The target is a bacterial polymerase nucleotidyl transferase domain-containing protein.

Target sequence: MSKKEIEKILRRNKAILKKYKVSKVGIFGSFATGKTKKKSDVDLLVEFEDVIDLFDFVHLTDEIQKVLKVKVDLSTPDAIKPYIKPMILREVEWIEGL

Starting antibody Fv, numbered sequentially along each chain: VH: EVQLVESGGGLIQPGGSLRLSCAASGFTFGDYFMSWVRQAPGKGLEWVSVISLDGSTNYADSVKGRFTISRDNSKNTLYLQMSSLRAEDTAVYYCARQYSTSLEYWGQGTMVTVSS VL: DIQMTQSPFTLSASVGDRVTITCRASQSDEDLINWYQQKPGKAPKLLIYANDNLESGVPSRFSGSESGTDFTLTISSLQPEDFATYYCQQGLDFRLTFGQGTKVEIK

Predicted complex (target, then binder):
Amino acid sequence: MSKKEIEKILRRNKAILKKYKVSKVGIFGSFATGKTKKKSDVDLLVEFEDVIDLFDFVHLTDEIQKVLKVKVDLSTPDAIKPYIKPMILREVEWIEGL
Amino acid sequence: EVQLVESGGGLIQPGGSLRLSCAASGFTFGDYFMSWVRQAPGKGLEWVSVISLDGSTNYADSVKGRFTISRDNSKNTLYLQMSSLRAEDTAVYYCARQYSTSLEYWGQGTMVTVSS
Amino acid sequence: DIQMTQSPFTLSASVGDRVTITCRASQSDEDLINWYQQKPGKAPKLLIYANDNLESGVPSRFSGSESGTDFTLTISSLQPEDFATYYCQQGLDFRLTFGQGTKVEIK
């Protein structure tokens, strides 16, 4: 799934991002995480305006999956293992204007 | 190799019920949205229903309230429960693996005929 | 309730011809349109996804394009195996919608 496709769908569905106070969304490659994933999975890096609890994080993941219609692996910078975090932050493609 | 095999089609009277199955193999079934699409003889494609990863569903208006899509991820199987069948439900029914907005892989279909 | 207007319904062409099929979405320039080929007695096959991306294993003579609300499938040089019915499809709002189909026949 391309960056352009993900951008188009998320721009159409900004209300989901607003509901969960998402401040930034980025796309990164599955191999950059140090684990092997199928090419069909979408890896997203998100930052929030405020602290989010686990239930809201799971619900956000489910809502993004519904609109993208693919399996989504949602992560925050703080949840990334320290030894691969610099690689992921170098590779992440942030979606502008969300 | 991705494979989808539909079964359970046949001849049924109007008002009857029928359950279709789609056996999936060659991929992690629980990771994909799945759809049913039908095609009446000599006609175009008509989307019927979709099921998401978390089990959320949607239906075409023509079948809403009469058809129920479900999945059993432990058996790698997609189902379509059809009830209150009508002559206009006569079609080949395909199951398809969905990725994003597209249907990447299709089964060969199972024929449902609704006739007095 | 159909958002997709596909044209022509039938097209007669010769081997080697450039063939163009058009699908019009109702109002959104954010639509993602997919194209399928179906031969008699067979299941449909995905050709083009998300407007202009060629599915793996599909010959390069097939291409897709968009202009506003018009989406186009082009076969640059028609081959004997390309005589089939073609469908456009979009997947808005947790549902899918197909065009009516275009049958490509031998002239």

Every structure and effect described here comes from computational prediction, and none has been measured.

## Step 1: light-chain L32W

With light-chain L32W, predicted affinity falls sharply below that of the starting design, which remains the reference. L32, in CDR-L1, rests against helical residues K8 and I9 of the target. The tryptophan variant has no reliable bound pose, so its contacts are unknown. A large, rigid indole may not fit where leucine lies against the helix.

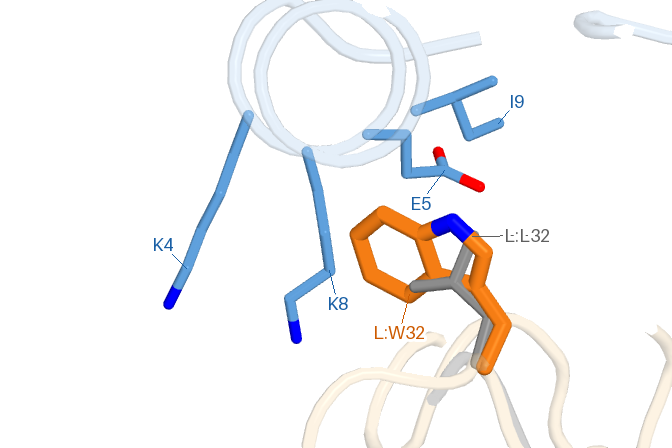
Light-chain L32W laid onto the earlier pose near target K4, E5, K8 and I9, with the old side chain gray, the new one orange and target residues blue. Dashes in these pictures mark polar contacts in a single prediction; the discussion ignores those that don't recur across predictions.

## Step 2: light-chain F94H

Light-chain F94H is predicted to be helpful and becomes the new reference. This CDR-L3 position only grazes target K69, whether it holds phenylalanine or histidine. The difference appears next door, where light-chain D93 gains a backbone hydrogen bond to K69. The smaller, more polar ring may let the loop settle into a better position, which would make the benefit indirect.

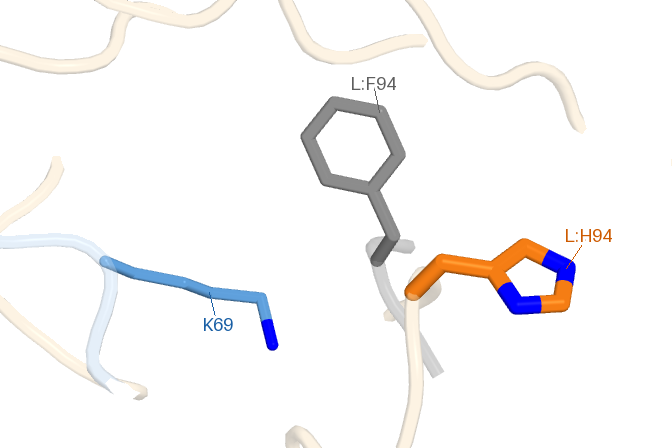
Light-chain F94H beside target K69.

## Step 3: heavy-chain F33D

Computed binding goes down steeply with heavy-chain F33D, and the replacement is dropped. In the reference, this CDR-H1 phenylalanine lies against target K69. With aspartate, the complex cannot be placed with confidence. A carboxylate might seem a natural partner for lysine, but lysine also has a long hydrocarbon stem, and covering that stem is probably what the ring contributes.

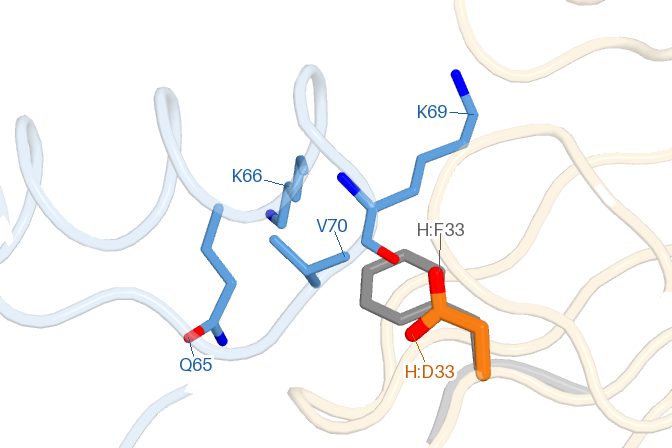
Heavy-chain F33D laid onto the earlier pose, with target Q65, K66, K69 and V70.

## Step 4: heavy-chain D54G

Predicted affinity rises with heavy-chain D54G, which is carried forward. D54, in CDR-H2, formed a salt bridge with target K66 in the starting design, but in the reference its notable feature is an unfavorable closeness to target D62. Glycine removes the charge and makes no lasting contact. Relief of repulsion is a plausible explanation, and the gain comes even though light-chain D29 loses a backbone hydrogen bond to target K8.

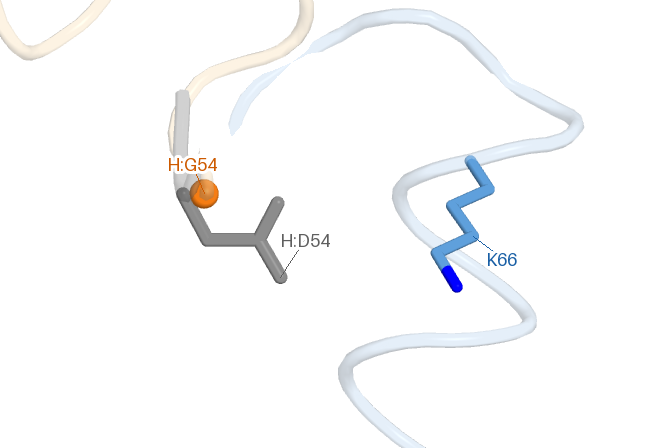
Heavy-chain D54G near target K66.

## Step 5: light-chain G91D

Light-chain G91D is predicted to be harmless but brings no gain, so the reference stands. G91, in CDR-L3, hydrogen-bonds to target K69 through its backbone. Aspartate instead lies against that lysine and forms a salt bridge with it, while light-chain E30 comes into contact with target R12.

Elsewhere, heavy-chain F33 loses touch with target V70, heavy-chain E104 loses its salt bridge to target K39, and light-chain L92 leaves target I9. The gains and losses seem to cancel.

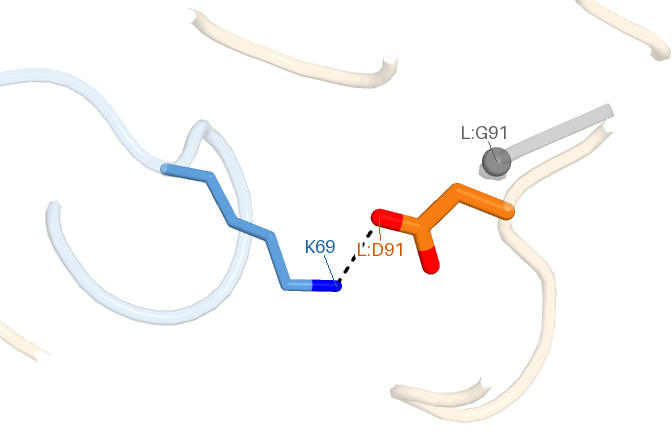
Light-chain G91D with target K69.

## Step 6: heavy-chain F33D

Heavy-chain F33D, now made in the reference that carries heavy-chain G54, is again expected to reduce affinity greatly and is discarded. Here the phenylalanine spans target Q65, K69 and V70, where a helix gives way to a loop. The aspartate variant once more lacks a dependable pose. Seeing this in both backgrounds suggests that a short, charged group cannot substitute for the ring's broad nonpolar face.

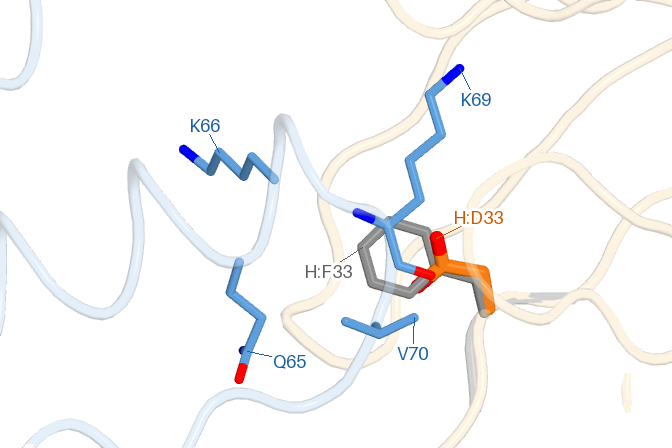
Heavy-chain F33D superimposed on the earlier pose beside target Q65, K66, K69 and V70.

## Step 7: light-chain D31E

Predicted affinity is essentially unchanged by light-chain D31E, and aspartate stays. In the reference, this CDR-L1 residue only brushes target K8. The longer glutamate reaches target R12 and forms a salt bridge. Exposed ion pairs often yield little once the cost of shedding water and fixing flexible side chains is paid, which may be the case here.

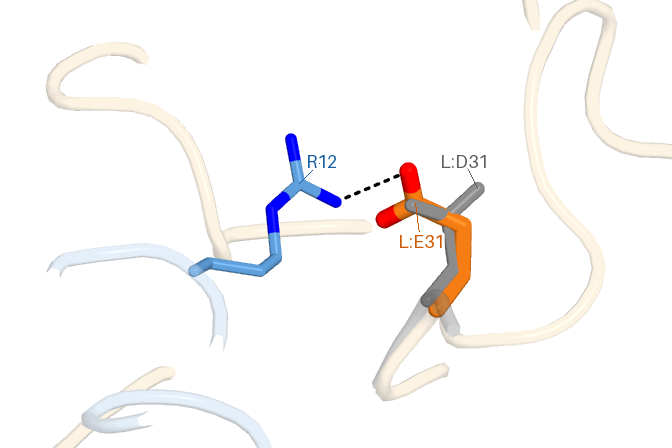
Light-chain D31E with target R12.

## Step 8: light-chain E30V

Computed binding goes up with light-chain E30V, and this variant takes over as the reference. E30 made only glancing contact with target K8, and valine has no persistent partner on the target.

The changes are in its CDR-L1 neighbors. Light-chain D29 gains a salt bridge with target R12, and light-chain D31 now lies against target K8 and pairs with its charge, while light-chain E66 gives up its own bridge to K8. Removing an acid from the middle of an acidic run may let those on either side align better with the basic helix.

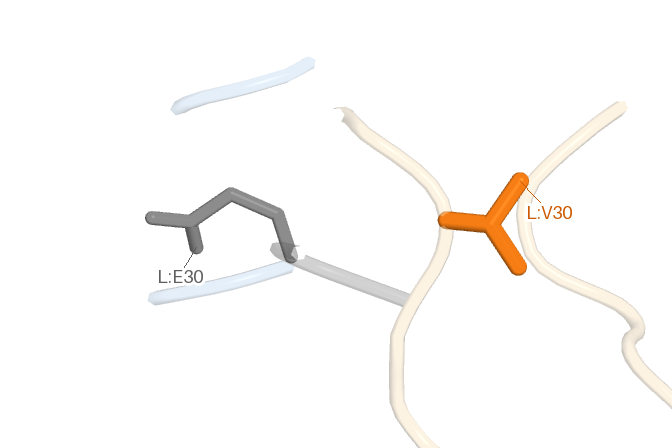
Light-chain E30V, with the old binder laid onto the new pose and no target residue close enough to be drawn.

## Step 9: light-chain D93W

Light-chain D93W is predicted to be very harmful and is not kept. Tryptophan preserves the backbone hydrogen bond that this CDR-L3 position makes to target K69, but light-chain D29 loses its salt bridge with target R12. D93 itself paired with R12 in the starting design, so replacing its negative charge with a bulky ring may unsettle the surroundings of that arginine.

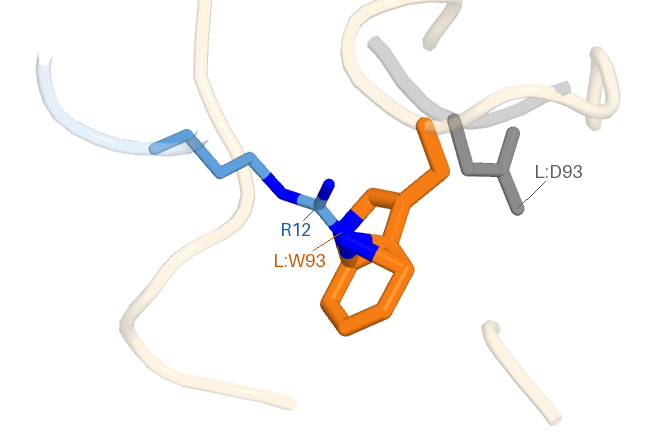
Light-chain D93W near target R12.

## Step 10: heavy-chain L53N

Predicted affinity is much lower with heavy-chain L53N, so leucine is retained. From CDR-H2, L53 nestles against target Q65 and the strand residue K71. No trustworthy pose emerges with asparagine. The two side chains are similar in size, which points to polarity as the likely problem: an amide is poorly suited to covering the hydrocarbon portions of glutamine and lysine.

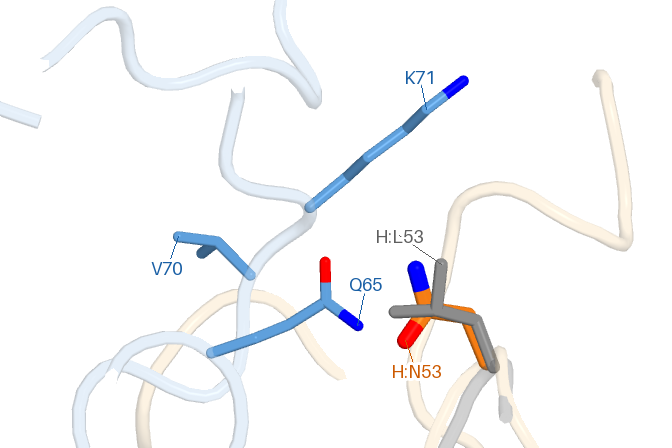
Heavy-chain L53N laid onto the earlier pose, with target Q65, V70 and K71.

## Step 11: light-chain D93Y

With light-chain D93Y, computed binding goes down markedly, leaving the reference as it is. Tyrosine keeps the backbone hydrogen bond to target K69 and even adds a hydrogen bond to target R12. These contacts do not explain the loss. As with tryptophan, the negative charge is gone, and a neutral hydrogen bond may be a poor exchange for it on so basic a surface.

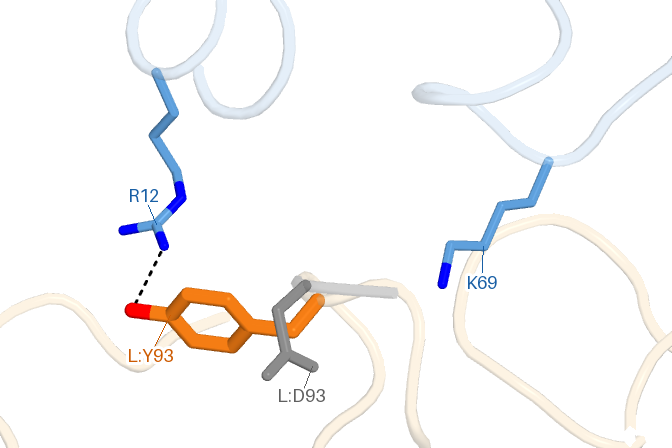
Light-chain D93Y with target R12 and K69.

## Step 12: light-chain D31S

Light-chain D31S is expected to reduce affinity substantially and is set aside. Since step 8, D31 has both leaned on target K8 and formed a salt bridge with it. Serine is shorter and uncharged, and the variant's placement on the target is uncertain. Glutamate was tolerated here in an earlier reference, so the position appears to need negative charge more than a particular length.

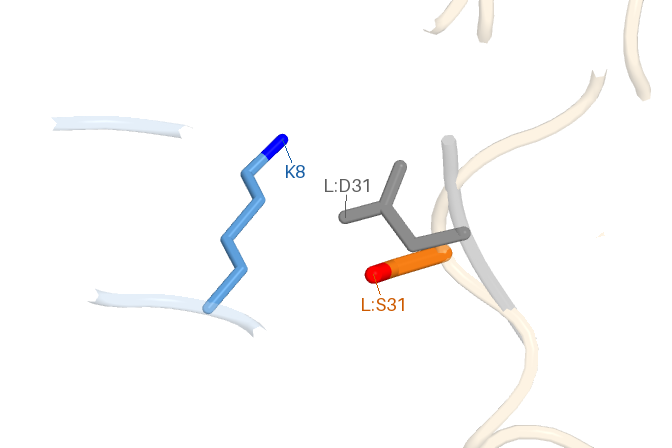
Light-chain D31S placed on the earlier pose next to target K8.

## Step 13: heavy-chain F33I

Predicted affinity falls a long way with heavy-chain F33I, and phenylalanine stays. Isoleucine is also hydrophobic, yet the contacts of F33 with target Q65, K69 and V70 give way to an unresolved binding mode. Taken with the aspartate results, this suggests that nonpolar character alone is insufficient and that the reach and flat shape of the ring matter.

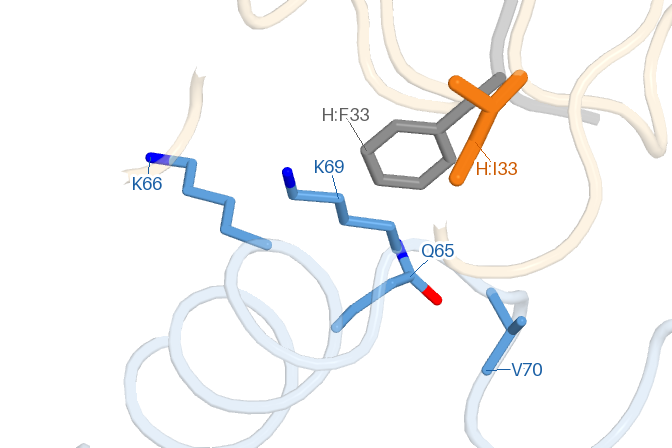
Heavy-chain F33I laid onto the earlier pose among target Q65, K66, K69 and V70.

## Step 14: heavy-chain Y32K

Heavy-chain Y32K is predicted to be strongly harmful, and the reference is unchanged. Y32, in CDR-H1, sits against S40 in a target loop. The lysine variant yields no convincing complex. It gives up an aromatic surface and brings positive charge toward a lysine-rich stretch of the target. Either could contribute, and this replacement cannot separate them.

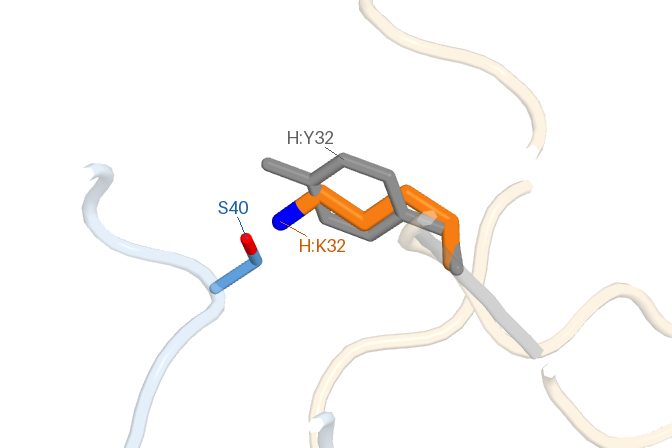
Heavy-chain Y32K superimposed on the earlier pose near target S40.

## Step 15: light-chain D93A

Predicted affinity is far lower with light-chain D93A, which is rejected. Alanine could in principle keep the backbone hydrogen bond to target K69, but the variant has no well-defined pose. Since a small side chain fares badly along with the large ones, bulk cannot be the whole explanation. All three remove the carboxylate, which may attract the basic target or help shape CDR-L3, even without a salt bridge to the target in the reference.

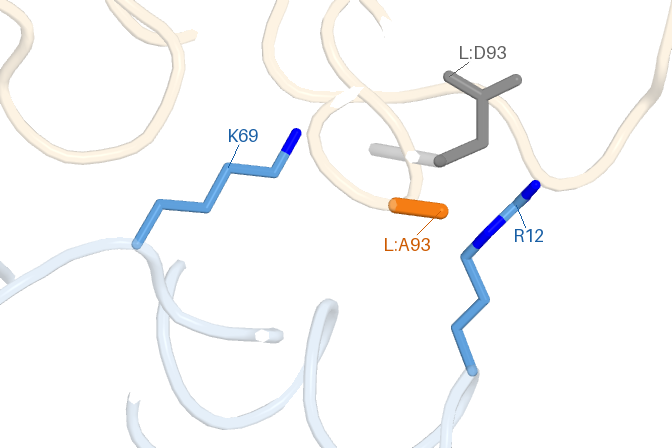
Light-chain D93A laid onto the earlier pose, with target R12 and K69.

## Step 16: heavy-chain S56T

Computed binding holds about level with heavy-chain S56T, and the reference keeps serine. This CDR-H2 residue makes only marginal contact with target K66. Threonine retains the hydroxyl, adds a methyl group and sits more fully against the lysine. The extra contact is probably too small and peripheral to matter.

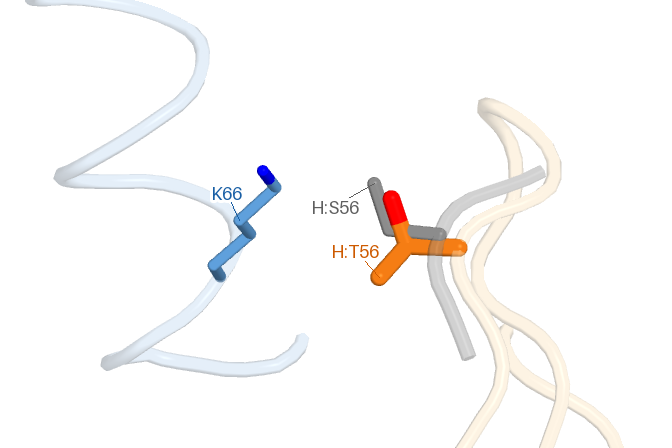
Heavy-chain S56T beside target K66.

## Step 17: light-chain G91Y

Light-chain G91Y is expected to reduce affinity considerably and is not adopted. In place of glycine's backbone hydrogen bond to target K69, tyrosine lies along that lysine and makes a hydrogen bond of its own.

The surrounding interface rearranges. Light-chain D31 switches its salt bridge from target K8 to R12, and light-chain E66 picks up K8. Heavy-chain Y99 loses its hydrogen bond to the backbone of target M1, and light-chain L92 loses contact with target I9. Making room for the ring seems to disturb both chains.

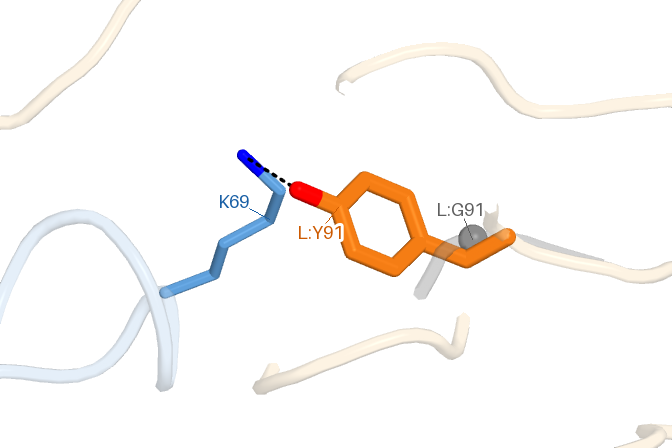
Light-chain G91Y with target K69.

## Step 18: light-chain G91I

With light-chain G91I, predicted affinity falls heavily, so glycine remains. The backbone hydrogen bond to target K69 can no longer be assessed, because the pose is too uncertain. Isoleucine branches close to the backbone and may crowd the site. Of the side chains tried here, only aspartate breaks even, perhaps because it is small and can repay the disturbance by pairing with K69.

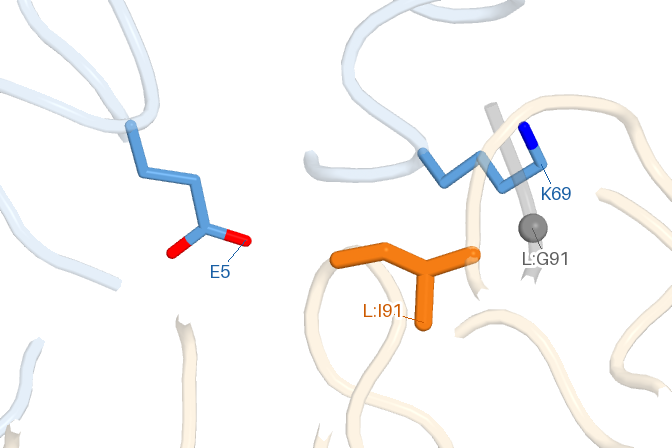
Light-chain G91I laid onto the earlier pose near target E5 and K69.

## The resulting design

The best design is the reference from step 8, carrying light-chain F94H, heavy-chain D54G and light-chain E30V. Its predicted affinity is much higher than that of the starting design, and its interface is modelled with confidence.

Final sequence: VH: EVQLVESGGGLIQPGGSLRLSCAASGFTFGDYFMSWVRQAPGKGLEWVSVISLGGSTNYADSVKGRFTISRDNSKNTLYLQMSSLRAEDTAVYYCARQYSTSLEYWGQGTMVTVSS VL: DIQMTQSPFTLSASVGDRVTITCRASQSDVDLINWYQQKPGKAPKLLIYANDNLESGVPSRFSGSESGTDFTLTISSLQPEDFATYYCQQGLDHRLTFGQGTKVEIK

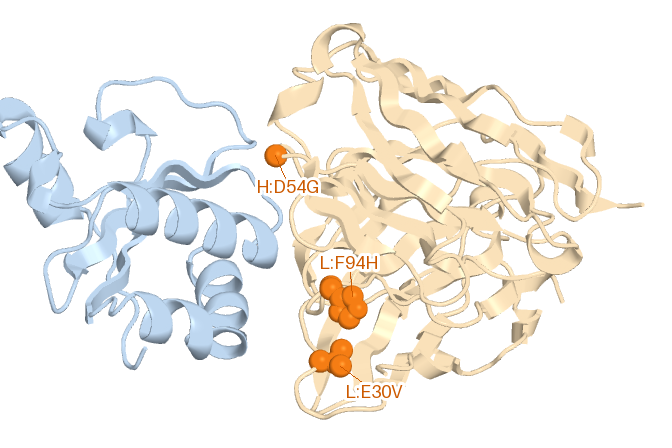
The whole final complex, with the target pale blue, the binder pale orange and the side chains that differ from the start as orange spheres.

## What this target wants

Around target K69, the predictions favor backbone hydrogen bonds and nonpolar cover. Heavy-chain S100, light-chain G91 and light-chain D93 supply the hydrogen bonds. Heavy-chain F33 provides an aromatic face across target Q65, K69 and V70, and heavy-chain L53 an aliphatic surface against Q65 and K71. Heavy-chain Y32 is best kept against target S40. Heavy-chain Y99, on target M1, S40 and V70, and heavy-chain D31, paired with target K71, also carry the interface, although neither was varied.

On the helix bearing target E5, K8, I9 and R12, the predictions favor leucine at light-chain 32, alongside L92, with acids placed to meet the basic side chains. Light-chain D29 pairs with R12 and light-chain D31 with K8, and light-chain 93 also appears to need its aspartate.

The predictions argue against bulky residues at light-chain 32 and 91, loss of the ring at heavy-chain 33, a polar amide at heavy-chain 53, lysine at heavy-chain 32, and neutral residues at light-chain 31 and 93. More acid is not always better on this basic target: computed binding improves on removing one near target D62 and another from the middle of CDR-L1. All the retained replacements make little or no direct contact, so the predictions favor preserving the central contacts and adjusting the residues beside them.